# Nanobody design against a Suppressor of fused-like domain protein

The target is a Suppressor of fused-like domain-containing protein from Actinomycetes.

Target sequence: MSGYTRLKPEVAGGLGEHTMMDTTVHPPVVTHLHFEVADWLGDCLVQTFPCFLVTTSVGDRLASSGLSGFVPAAAEVTASDLFQDISPNGVLPDLRWLQVTGSAGEDDFGLDEKGQLVVSDQALALLRAGGLQHCRMEEF

Starting nanobody, numbered sequentially along the chain: QVQLQESGGGLVQPGGSLRLSCAASGDTFSIFHRGWYRQSPGKQRELVATINDIGVAYHVYSVKGRFTISRENAKNAWYLQMNSLKPEDTGVYYCHALDIFNRDSWGQGTQVTVSS

Folding the sequences together gives this model.
């Protein structure tokens, strides 16, 4: 047991047209995140390459946790036509951009060489408490 | 980009079954949402069913219990099993894909006709 888990969160939507990113590097550098929600299944952590987002409540807990390897940031979050079709009375999730800055296996939040998210046991426990039912996990 | 091709349409009697197939080629790894739409004569295209990257399906109320969307990742394909077909299911059926840049890809459509 390495004490770290590789995560593949649900892709609950895509990058909206207001997203600003530099594609001359890989992974692309995003300077403004616009996330269009499609079919959110309720997990506190979602992704749209190369970005990750968390629910605001989990973002707040992370900010006070002392865990390493991330910077919280604002995201523009809107509903797609699909979201409105499948969740006509659904409330758009309140999401924060989780900018992952750490190294896999060293920080509590880190990216591996392929840009996949790797988290410590402490980070994983916090995420599970916020709801993580549809995220694929494998030992790092 | 992504090219989509439907197959499996045809003429059936009410109560019959059909299975539609969608084959995708090109840059399919960016697709995170797959679906089926239909267009009846004189009407606008409407959603029928969707399936996401982790296999969770949504079916509109009018087809729930009769139609089942499924996918086969190894073949970059998804399917619509249509049972207990009714005349009101008649229309052109389109497969659809949505990628992470919210770009839509559509097939050419396959005719489904349900008549006695």

All structures and binding effects here are computed rather than measured, and they may be mistaken.

## Candidate 1: H33M/V56F

After H33M/V56F, does the starting nanobody bind the target more or less avidly?

Result: More avidly, the prediction suggests, and this becomes the working design. In CDR1, M33 gives up histidine's hydrogen bond to target D39 but still lies against D39 and L82. In CDR2, F56 keeps valine's contact with target L41 and also reaches H134, while framework L47 now meets target D85. Added nonpolar contact may outweigh the lost bond, but neither change can be credited alone.

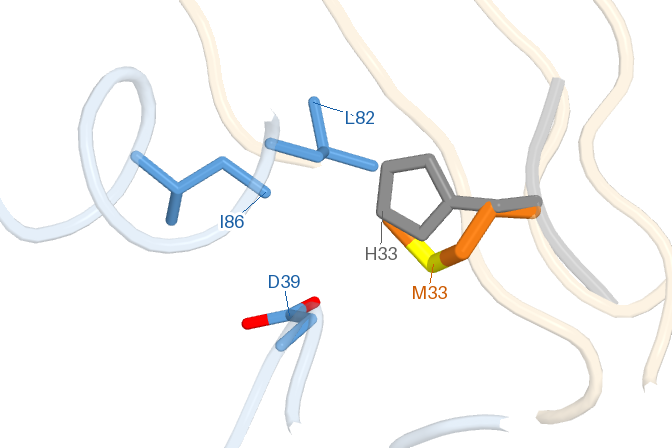
H33M near target D39, L82 and I86, with the old side chain gray, the new one orange and target residues blue. Here and below, any dashes link polar atoms that lie close in one sampled model; some don't hold up in repeat predictions, and the text doesn't count them.

## Candidate 2: F32S/N102H

Is binding better after F32S/N102H, or not?

Result: Not. It is predicted to be far worse, and the nanobody cannot be placed reliably. In the working design, CDR1's F32 covers target V11, G13, G14 and A38, while CDR3's N102 hydrogen-bonds to E36 and the backbone of G14 and L15. Either loss could be responsible.

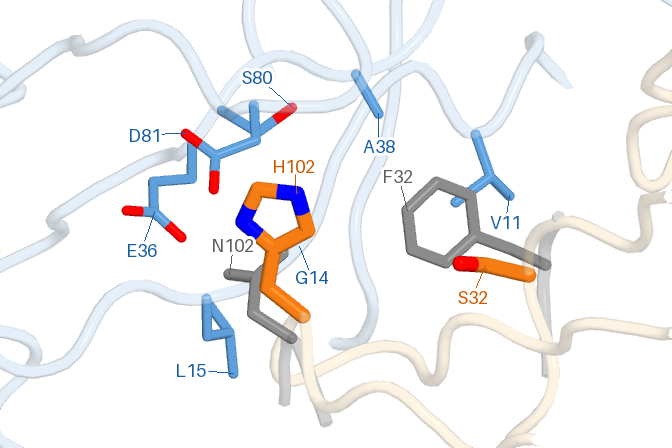
F32S/N102H, overlaid on the earlier pose, near target V11, G14, L15, E36 and A38.

## Candidate 3: I54A

Would you keep the I54A variant or drop it?

Result: Drop it; predicted binding suffers badly. I54, in CDR2, rests against target H134, whereas alanine only grazes L41 and the nanobody settles differently. A methyl group is probably too short for this part of the surface.

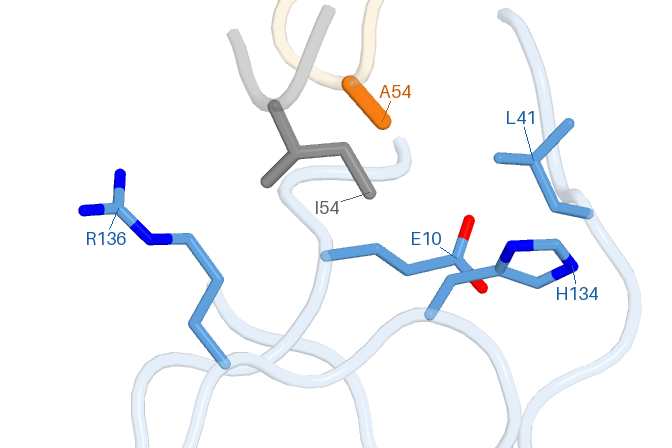
I54A near target E10, L41, H134 and R136.

## Candidate 4: N102R

After N102R, does the nanobody hold the target more or less avidly?

Result: Less avidly, in the model. Arginine forms a salt bridge with target E36 and touches L15 and G16, but asparagine's hydrogen bonds to the G14 and L15 backbone disappear. Charge pairing apparently cannot replace a short amide fitted to the main chain.

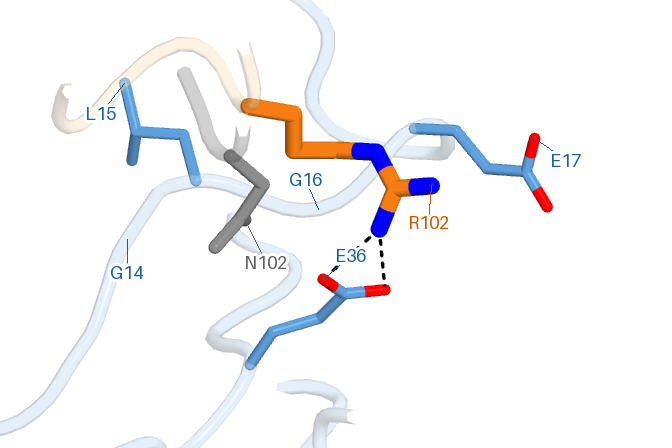
N102R near target G14, L15, G16 and E36.

## Candidate 5: I54K/Y58D

Does I54K/Y58D make binding better, or not?

Result: It does not. Predicted binding is much worse, with no dependable placement. Both CDR2 changes put charges where side chains make nonpolar contact, I54 with target H134 and Y58 with I86. Aspartate would be a poor partner for I86, though its share of the damage is unknown.

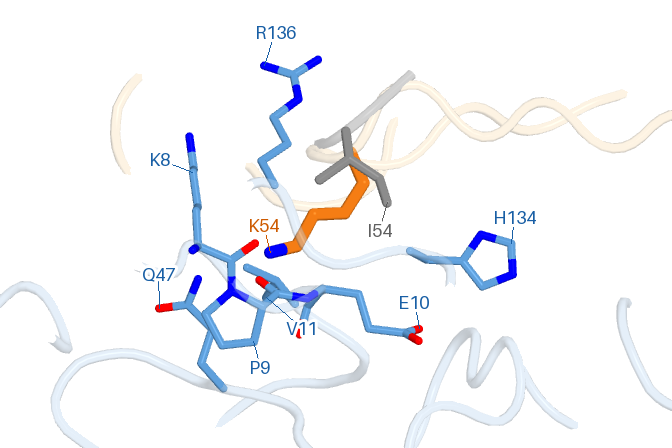
I54K, overlaid on the earlier pose, near target K8, E10, H134 and R136.

## Candidate 6: F56Y

Is the F56Y variant one to keep or to drop?

Result: Either way; computed binding hardly shifts, so the working design retains F56. Tyrosine stays against target L41, loses the H134 contact and gains no hydrogen bond through its hydroxyl. Reaching H134 from this position seems to matter little.

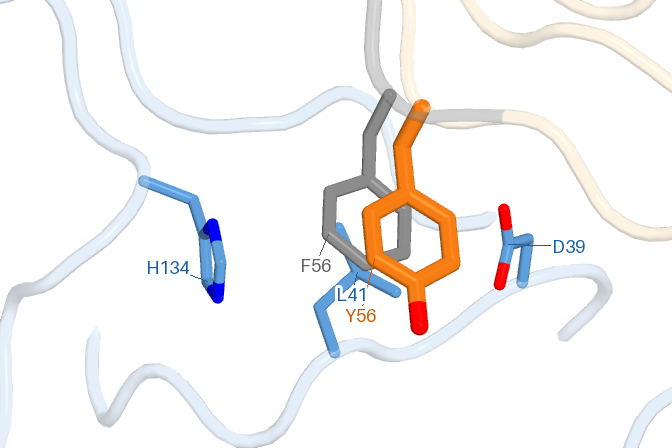
F56Y near target D39, L41 and H134.

## Candidate 7: I54R

With I54R, is the target bound more or less avidly?

Result: More avidly, by the prediction, and R54 joins the working design. Where isoleucine only touches target H134, arginine hydrogen-bonds to the backbone of K8, P9 and H134 and lies along E10, L41 and R136. Nanobody D53 also gains contact with target V11, including a bond to its backbone, and F101 reaches M21.

Arginine's long side chain ends in a group that can donate hydrogen bonds to several backbone carbonyls at once. That probably outweighs the nearby positive charge of target R136.

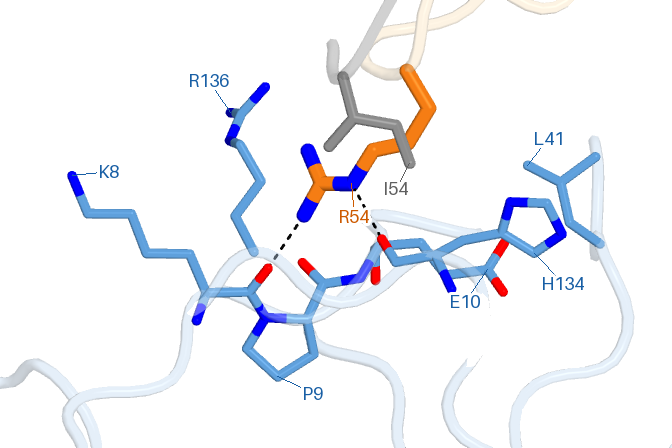
I54R near target K8, P9, E10, L41, H134 and R136.

## Candidate 8: M33R/D53E

Is binding improved by M33R/D53E, or not?

Result: Not. The modelled binding is far worse, although R33 forms a salt bridge with target D39 and still touches L82. In CDR2, E53 loses aspartate's hold on target V11 and merely brushes R136. Nanobody R54 also leaves target L41, and Y58 loses a hydrogen bond to the D85 backbone. The new charge pair appears too little to offset these losses.

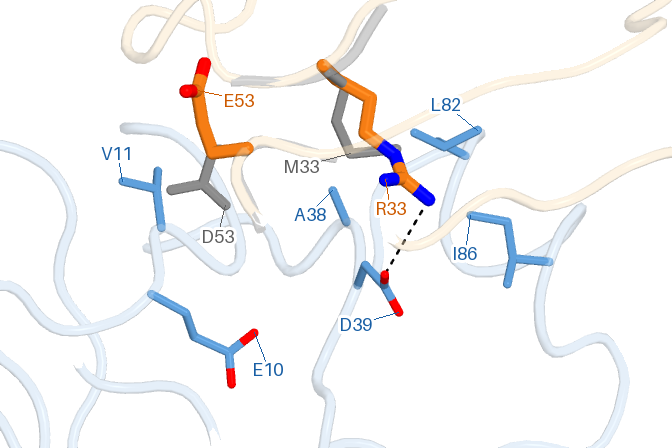
M33R/D53E near target V11, D39 and L82.

## Candidate 9: N102F

Would you carry N102F forward or drop it?

Result: Drop it; expected binding falls sharply. Phenylalanine cannot make asparagine's side-chain hydrogen bonds to target E36 and the L15 backbone. The nanobody docks another way, with F102 against target F49, K114, G115 and Q116. As with arginine, a larger residue seems ill-suited to this small polar site.

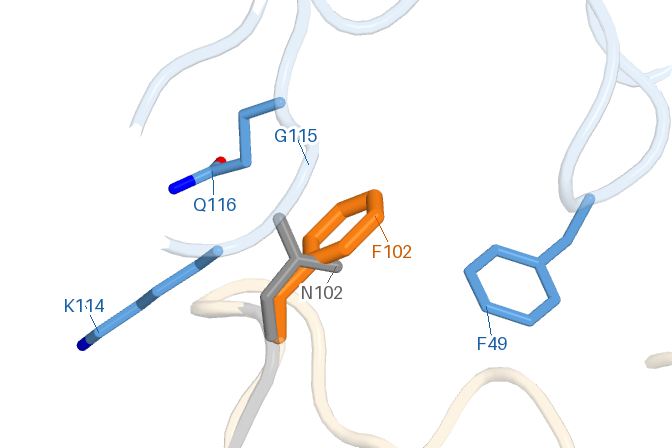
N102F near target F49, K114, G115 and Q116, with the old binder overlaid on the new pose.

## Candidate 10: F56V/F101L

After F56V/F101L, does the nanobody bind more or less avidly?

Result: More avidly, the calculation suggests, and both changes enter the working design. Position 56 returns to its starting valine and still touches target L41. In CDR3, L101 keeps phenylalanine's contact with target L15 but gives up M21. Smaller hydrophobic residues appear sufficient, but the contacts neither explain the gain nor show which change supplies it.

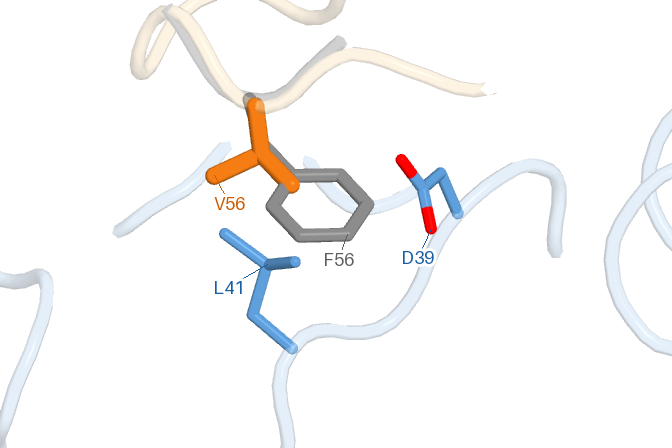
F56V near target D39 and L41.

## Candidate 11: F32L/M33Y

Is binding better with F32L/M33Y, or not?

Result: No, it is predicted to be much worse. L32 keeps only V11 from the target patch that phenylalanine covers. Y33 leaves target D39 and L82 for F49, hydrogen-bonding to its backbone. The nanobody moves, parting its D53 from target V11 and its R54 from E10. A smaller residue at 32, a bulkier one at 33, or both may unseat CDR1.

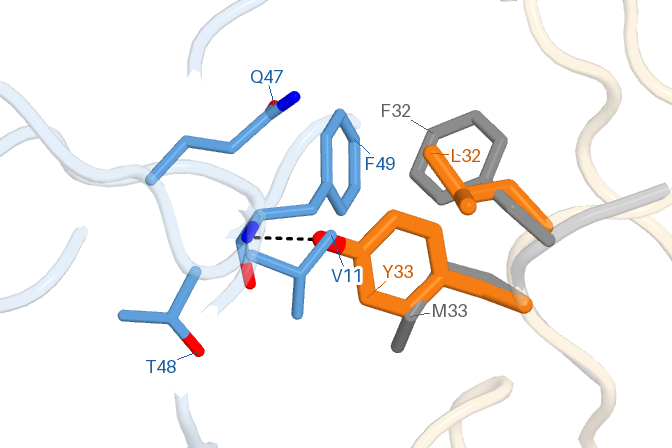
F32L/M33Y near target V11, T48 and F49, with the old binder overlaid on the new pose.

## Candidate 12: F32T

Should the F32T variant be kept or dropped?

Result: Dropped; predicted binding suffers severely, and no trustworthy docking emerges. This time the loss belongs to position 32 alone. Target G13 and G14 have no side chains, so with V11 and A38 they plausibly offer a surface that a broad ring can cover and a small, polar threonine cannot.

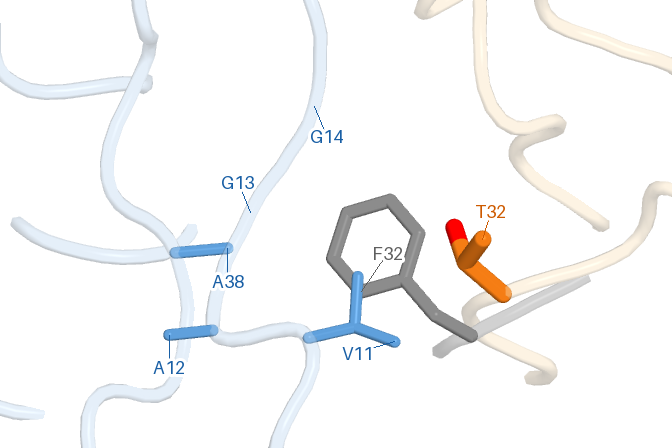
F32T near target V11, G13, G14 and A38.

## Candidate 13: R54K/V56T

Does R54K/V56T leave the nanobody binding more or less avidly?

Result: Far less avidly, according to the model. K54 still bonds to the backbone of target K8 and H134 and touches E10, but loses the P9 bond and the L41 contact while remaining near positive R136. Nanobody D53 lets go of target V11. T56 still meets target L41, now with a partly polar side chain. Positive charge alone may not reproduce arginine's fit, though threonine could share the blame.

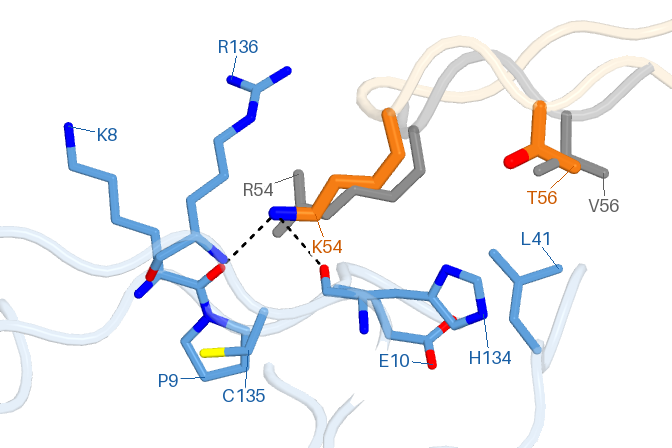
R54K/V56T near target K8, P9, L41, H134 and R136.

## Candidate 14: R54L/I100Y

Is binding better after R54L/I100Y, or not?

Result: Not. It is computed to be worse. L54 touches only target H134, forfeiting arginine's hydrogen bonds, and nanobody D53 again loses target V11. In CDR3, Y100 preserves isoleucine's contact with target F49 and its backbone-to-backbone bond with L15. That points to position 54 as the likelier cause, without proving it.

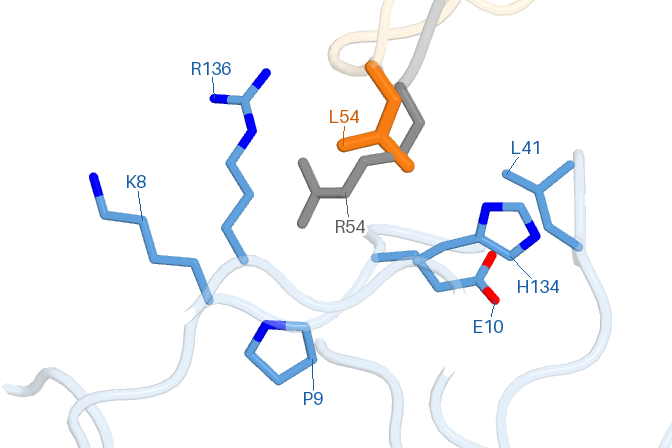
R54L near target K8, P9, E10 and H134.

## Candidate 15: M33L/D53E

Would you keep the M33L/D53E variant or drop it?

Result: Drop it; modelled binding suffers. Branched L33 only skims target A38, D39 and L82, where flexible methionine sits firmly against the last two. E53 retains a backbone hydrogen bond to target R136 but loses V11, and nanobody R54 slips off target E10 and H134. Both candidates carrying E53 lose V11, hinting that glutamate is too long, though neither tests it alone.

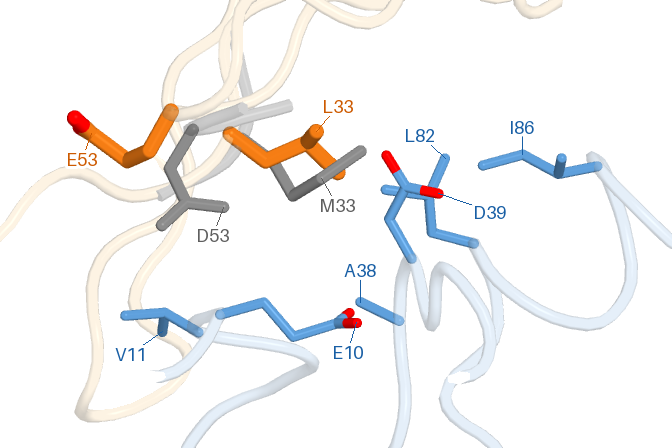
M33L/D53E near target V11, A38, D39 and L82.

## Candidate 16: F32I

After F32I, is the target held more or less avidly?

Result: Much less avidly, the prediction indicates. Isoleucine keeps target V11 and G13 but misses G14 and A38, and nanobody R54 loses its close fit against target H134. Being hydrophobic is apparently not enough at 32; the ring's breadth seems to matter.

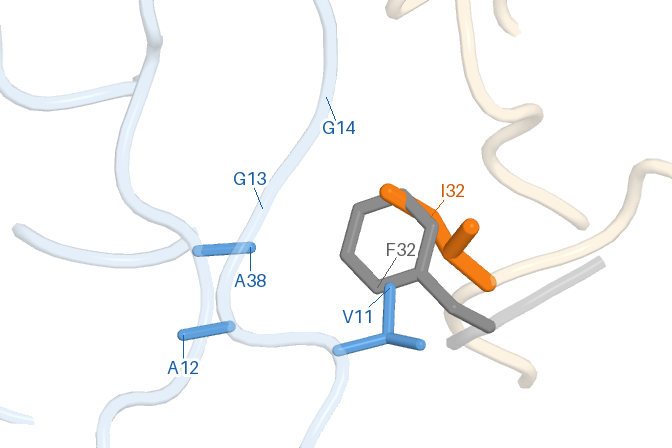
F32I near target V11, G13, G14 and A38.

## The final design

The best design overall is candidate 10, which differs from the start by H33M/I54R/F101L. It is predicted to bind far better than the starting nanobody, with a confidently modelled interface.

Final sequence: QVQLQESGGGLVQPGGSLRLSCAASGDTFSIFMRGWYRQSPGKQRELVATINDRGVAYHVYSVKGRFTISRENAKNAWYLQMNSLKPEDTGVYYCHALDILNRDSWGQGTQVTVSS

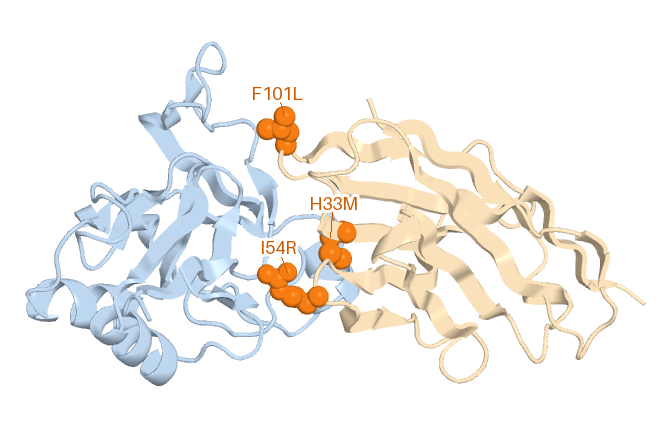
The whole final complex, with the target pale blue, the nanobody pale orange and side chains that differ from the start as orange spheres.

## What this target wants from a binder

The predictions favor three side chains most clearly, each supported by single changes. Nanobody F32 lays an aromatic ring over target V11, G13, G14 and A38. R54 reaches the backbone of target K8, P9 and H134 with its hydrogen-bond donors. N102 fits a small amide between target E36 and the L15 backbone.

Around these, the models favor a short aspartate at 53 beside target V11 and a flexible methionine at 33 against target D39 and L82, though this evidence comes from paired changes. Modest hydrophobic residues suffice at 56 and 101, facing target L41 and L15 respectively. Nanobody N52 bonds to target D39, L47 and Y58 meet the helical residues L82, D85 and I86, and I100 touches F49 while pairing its backbone with L15. None of those four is tested alone.

The predictions argue against shrinking 32, shortening 54, enlarging 102, and giving up hydrogen bonds to the target's backbone for a salt bridge. On this surface, matching shape and backbone appears to count for more than matching charge.